# A nanobody against the phosphocarrier protein HPr

The target, HPr from Entomospira: MISKTITITSPIGLHSRLAAGFVEQAKRFHSEIKMQRGEIFCNAKEFLKVLKLSVTQDSQVTLWVEGDDEEDALAQLSHYLETLTDQEIPMLDDDEAALLLQNAKKS

The starting nanobody: QVQLQESGGGLVQPGGSLRLSCAASGFVSSISSMRWYRQAPGEEREFVAFIFRKRGGTNYADSVKGRFTISRDNGKNTLYLQMNSLKPEDTAVYFCVAEDRRGDDSWGQGTQVTVSS

The site lies mainly on the target's β-strands, where Phe41 and Trp64 offer aromatic surface among the charged Glu32, Lys34 and Glu66. Loop residues Met1, Glu39 and Asp68, and Lys49 on a helix, extend it. The nanobody meets the strands largely through CDR2, while its framework touches Glu39 and CDR3 forms salt bridges with Lys34 and Lys49.

Residues are numbered sequentially along each chain, not by an antibody scheme. Every structure and outcome here is computed, and none has been tested experimentally. Each variant is built on, and compared with, the best design so far, which we call the baseline.

## CDR1 and CDR2 against the target's strands

Changing the binder's serine 33 to asparagine gives a predicted loss of affinity. Ser33, in CDR1, only grazes the target's Lys34, and with asparagine the complex has no reliable pose. So faint an original contact does little to explain the loss.

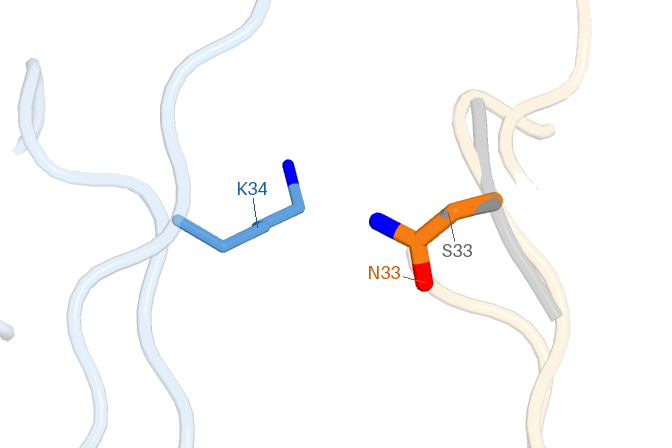
Serine 33 to asparagine beside the target's Lys34, with the old side chain in gray, the new one in orange and target residues in blue. Only one of the repeated predictions is pictured each time, with dashes for its possible hydrogen bonds; the text follows the consensus of the predictions, so the two can differ.

With phenylalanine 52 changed to glutamate, the binder likely ranks below the baseline. This CDR2 ring rests against the target's Met1, Glu32, Lys34, Trp64, Val65 and Glu66, whereas the variant cannot be placed with confidence. Glutamate probably gives up that broad packing while bringing a negative charge close to the target's own glutamates.

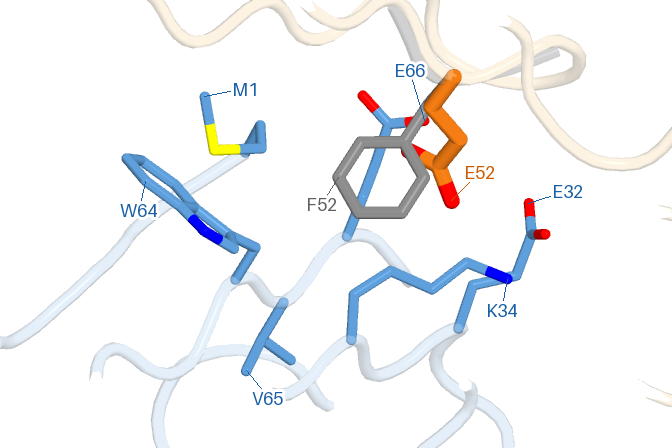
Phenylalanine 52 to glutamate, laid onto the earlier pose, with the target's Met1, Glu32, Lys34, Trp64, Val65 and Glu66.

Per the model, changing glycine 57 to methionine probably impairs recognition of the target. The backbone of Gly57, in CDR2, hydrogen-bonds to the target's Glu66, and the variant's placement is uncertain. Glycine allows close approach and unusual backbone angles, either of which a long side chain could spoil.

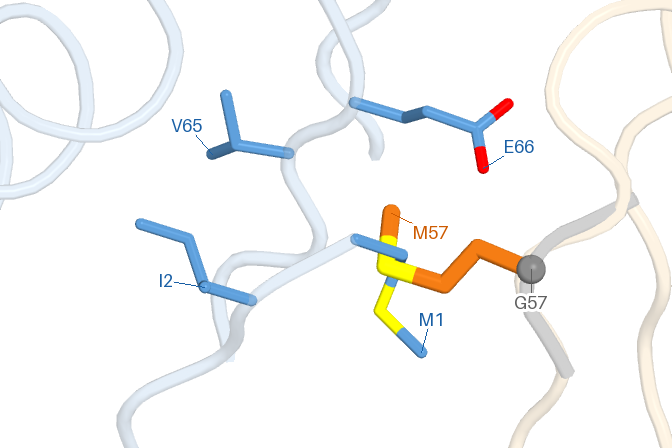
Glycine 57 to methionine, laid onto the earlier pose, with the target's Met1, Ile2, Val65 and Glu66.

The change from serine 33 to threonine is predicted to be about neutral for binding. Threonine keeps a hydroxyl and adds a methyl group, and it both hydrogen-bonds to and packs against the target's Lys34, which serine hardly reached. The closer contact brings no clear benefit, so the baseline keeps serine.

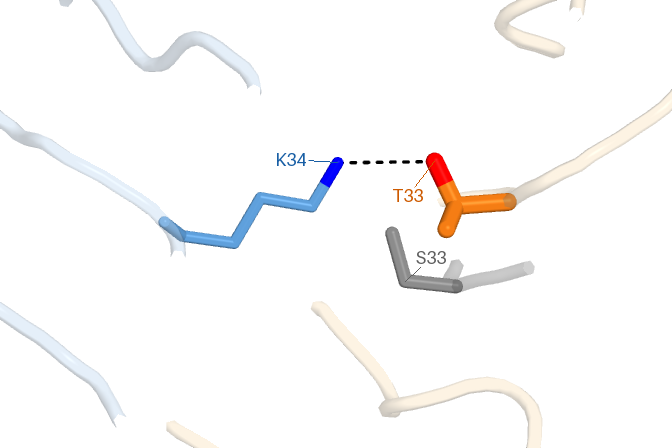
Serine 33 to threonine beside the target's Lys34.

The glycine 56 to histidine variant loses predicted affinity. Gly56 only brushes the target's Glu66, and histidine leaves the pose unresolved. Since the neighbouring binder residues 55 and 57 both bond to Glu66 through their backbones, this glycine may matter for shaping the CDR2 turn.

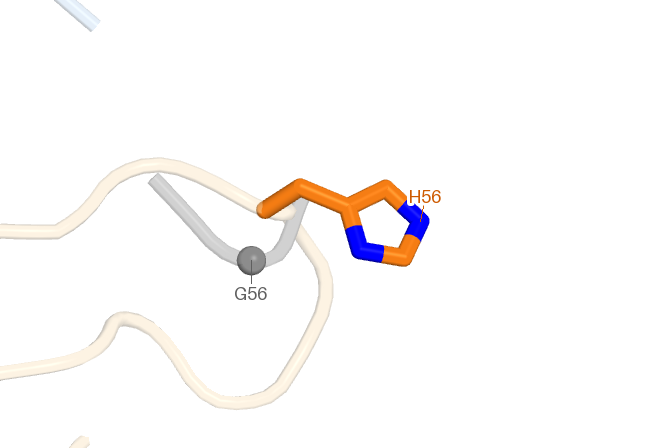
Glycine 56 to histidine, laid onto the earlier pose, with no target residue close enough to draw.

With arginine 55 changed to histidine, the binder is expected to fall below the baseline. Besides its backbone bond, Arg55 lies along the target's Glu66, Gly67 and Asp68 and forms a salt bridge with Asp68. The variant has no dependable pose. Histidine is shorter and mostly uncharged at neutral pH, so it is probably a poor partner for this acidic stretch.

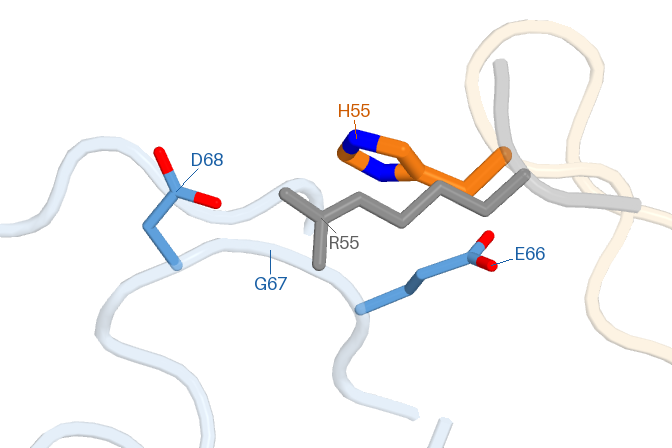
Arginine 55 to histidine with the target's Glu66, Gly67 and Asp68.

## CDR3 beside Asn43

Changing arginine 101 to tyrosine probably enhances recognition, according to the model. Arg101, in CDR3, makes only glancing contact with the target's Asn43 and Glu46, while Tyr101 forms a backbone hydrogen bond to Asn43. Any residue has a backbone, so the ring may help indirectly by seating the loop better. Removing a positive charge from a loop that meets the target's lysines could also contribute. Tyr101 joins the baseline.

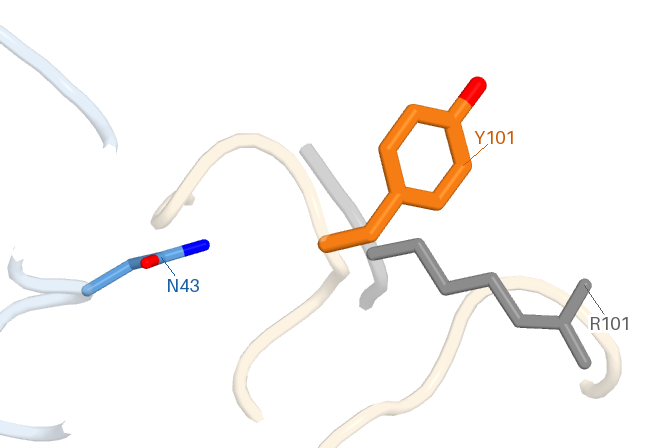
Arginine 101 to tyrosine beside the target's Asn43.

## Around Lys34, Phe41 and Trp64

On this baseline, the change from serine 33 to glutamine is predicted to hurt binding badly. Serine's light touch on the target's Lys34 gives way to a complex with no trustworthy pose. The contacts do not say why, and the change is set aside.

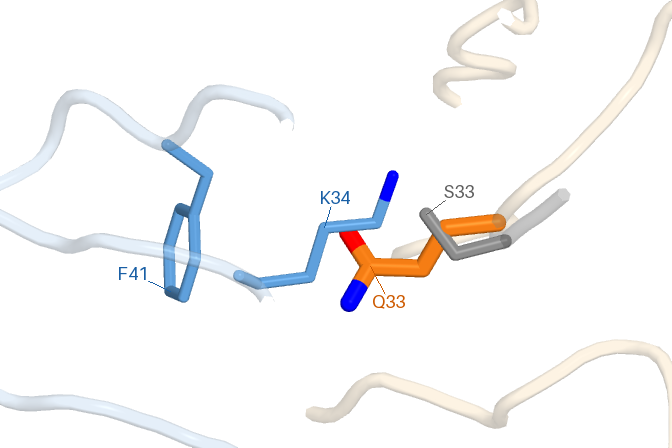
Serine 33 to glutamine with the target's Lys34 and Phe41.

The arginine 53 to alanine variant gains predicted affinity. Neither side chain at this CDR2 position makes lasting contact with the target, yet the binder's Phe47 and Phe50 now both pack against the target's Trp64. Trimming a long, charged side chain may let the binder settle more closely onto the aromatic patch. Ala53 is carried forward.

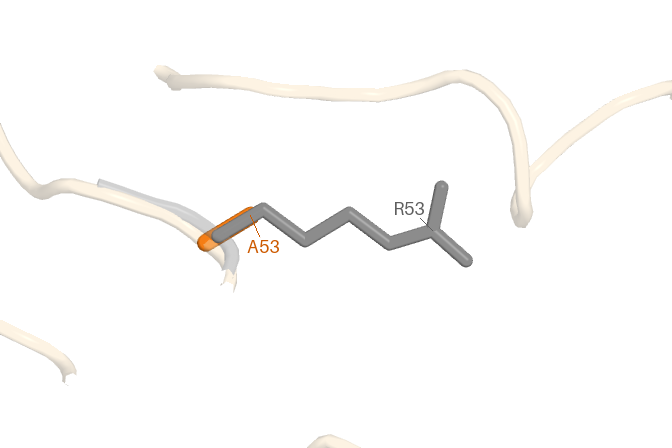
Arginine 53 to alanine, with no target residue close enough to draw.

With phenylalanine 50 changed to threonine, the binder likely ranks far below the baseline. Phe50, in CDR2, now packs against the target's Lys34, Phe41 and Trp64, and without it no convincing pose emerges. A small, polar side chain presumably cannot span the space between those aromatic rings.

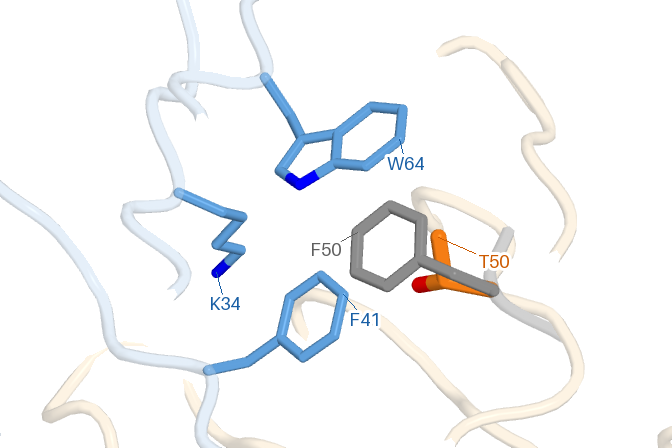
Phenylalanine 50 to threonine with the target's Lys34, Phe41 and Trp64.

Per the model, changing phenylalanine 50 to tyrosine probably weakens recognition. Tyr50 still packs on the target's Phe41 but loses Lys34 and Trp64. The added hydroxyl needs room and a polar partner, and may push the ring aside. Keeping a ring costs less than threonine did, but phenylalanine seems the better fit and stays.

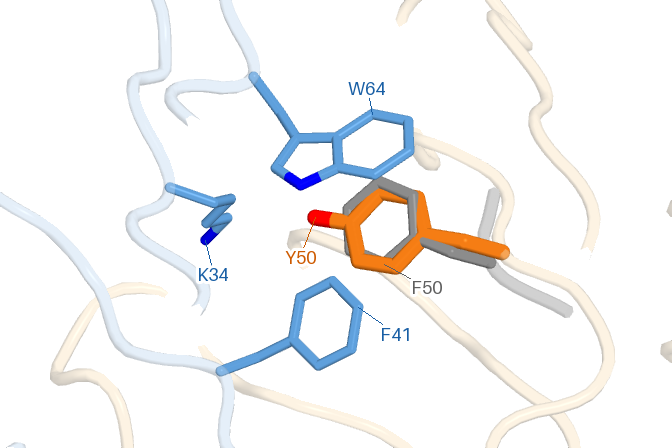
Phenylalanine 50 to tyrosine with the target's Lys34, Phe41 and Trp64.

The change from phenylalanine 52 to tyrosine is predicted to hurt binding severely. Phenylalanine's extensive packing, from the target's Met1 across to Trp64 and Glu66, is replaced by an uncertain pose. Only a hydroxyl has been added, which suggests a snug site. Together with the glutamate result, it argues that polar groups sit badly at the end of this side chain.

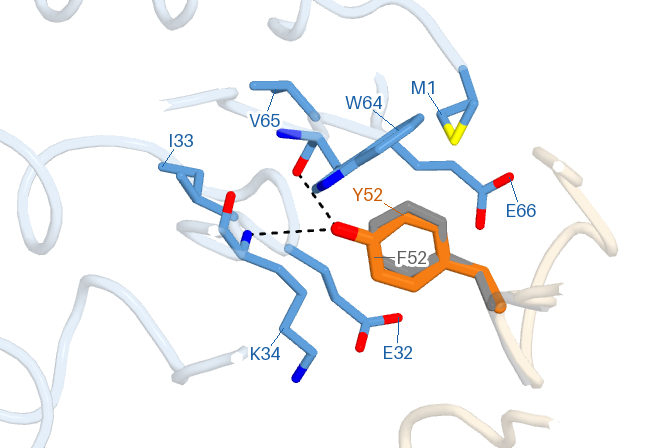
Phenylalanine 52 to tyrosine with the target's Met1, Glu32, Ile33, Lys34, Trp64, Val65 and Glu66.

Changing serine 33 to glutamine, now with Ala53 in place, gives a predicted gain in affinity. Gln33 packs against the target's Lys34, which serine only skimmed. The binder's Phe50 trades its contact with Lys34 for one with Met1, and Phe47 leaves Trp64.

The same change was strongly unfavorable earlier, and the two backgrounds differ only at binder position 53. Perhaps Arg53 crowded the glutamine or held the loops in an incompatible arrangement, though the contacts do not establish this. Gln33 enters the baseline.

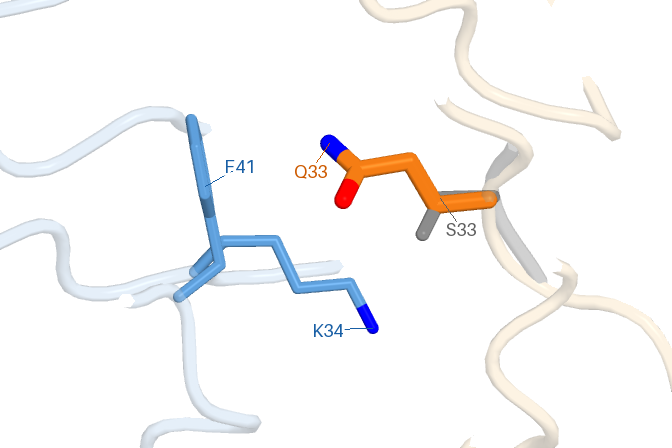
Serine 33 to glutamine with the target's Lys34 and Phe41.

With asparagine 59 changed to isoleucine, the binder is expected to rank far beneath the baseline. Asn59, in CDR2, lies against the target's Trp64, and the variant finds no well-defined pose. A hydrophobic residue might seem a natural neighbour for tryptophan, but branched isoleucine may fit the indole less well than a flat amide does.

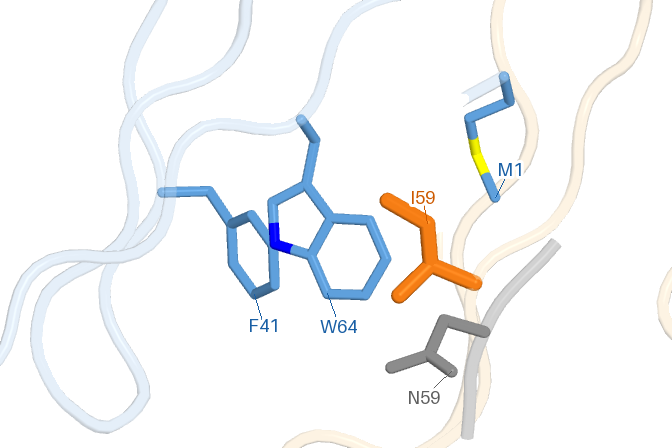
Asparagine 59 to isoleucine with the target's Met1, Phe41 and Trp64.

In the model, changing glutamine 33 to threonine probably impairs recognition. Both side chains pack against the target's Lys34, and the variant even adds a hydrogen bond from the binder's Ser32 to the target's Glu32, so the contacts alone do not explain the loss. Glutamine's longer reach may suit the lysine better once position 53 is small, and it is retained.

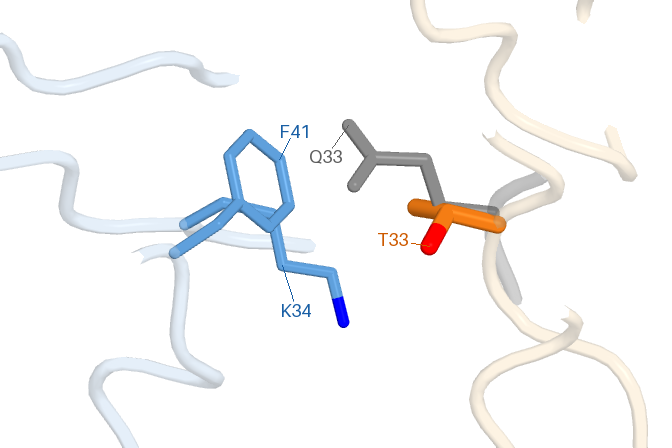
Glutamine 33 to threonine with the target's Lys34 and Phe41.

The change from the binder's methionine 34 to leucine is predicted to help binding. Neither residue touches the target consistently. This position usually points into a nanobody's core, so the less flexible leucine may steady CDR1 and its neighbours Gln33 and Arg35, which pack on the target's Lys34 and Phe41, respectively. Leu34 is kept.

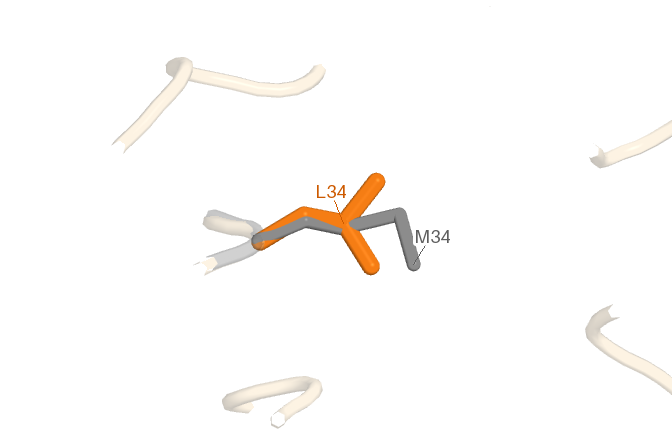
Methionine 34 to leucine, with no target residue close enough to draw.

## The whole interface

The best design of the run: QVQLQESGGGLVQPGGSLRLSCAASGFVSSISQLRWYRQAPGEEREFVAFIFAKRGGTNYADSVKGRFTISRDNGKNTLYLQMNSLKPEDTAVYFCVAEDYRGDDSWGQGTQVTVSS

It combines Gln33, Leu34, Ala53 and Tyr101, and is predicted to bind far better than the starting nanobody, with a confidently modelled interface. In this complex, Tyr101 also packs against and hydrogen-bonds to the target's Glu32, and the binder's Ser32 hydrogen-bonds to the target's Lys34.

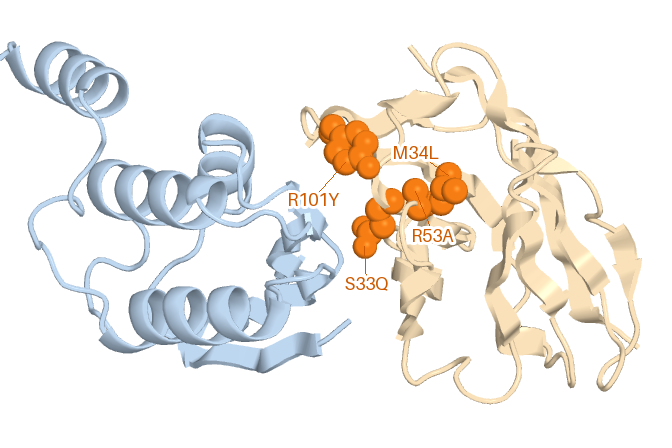
The final complex, with the target in pale blue, the binder in pale orange and the side chains that differ from the start as orange spheres.

## What this target wants

The predictions favor phenylalanine at binder positions 50 and 52, covering the target's Met1, Phe41, Trp64 and the nearby stretch of Lys34. Even tyrosine is disfavored at both. They also favor Asn59 beside Trp64, a long cationic Arg55 reaching Asp68, and glycines at 56 and 57, where CDR2 runs along Glu66.

In CDR3, tyrosine is preferred to arginine at 101. The salt bridges from the binder's Glu99 to Lys34 and Asp104 to Lys49 persist in the final model, as do the hydrogen bonds from framework Tyr37 and Phe47 to the target's Glu39, although none of these positions was varied.

Behind the contact surface, the predictions favor alanine at 53 and leucine at 34, and glutamine at 33 is favored only after Arg53 has been replaced. They argue against adding polar groups to the central rings, putting bulk on the CDR2 glycines, shortening Arg55 to histidine, or placing isoleucine at 59.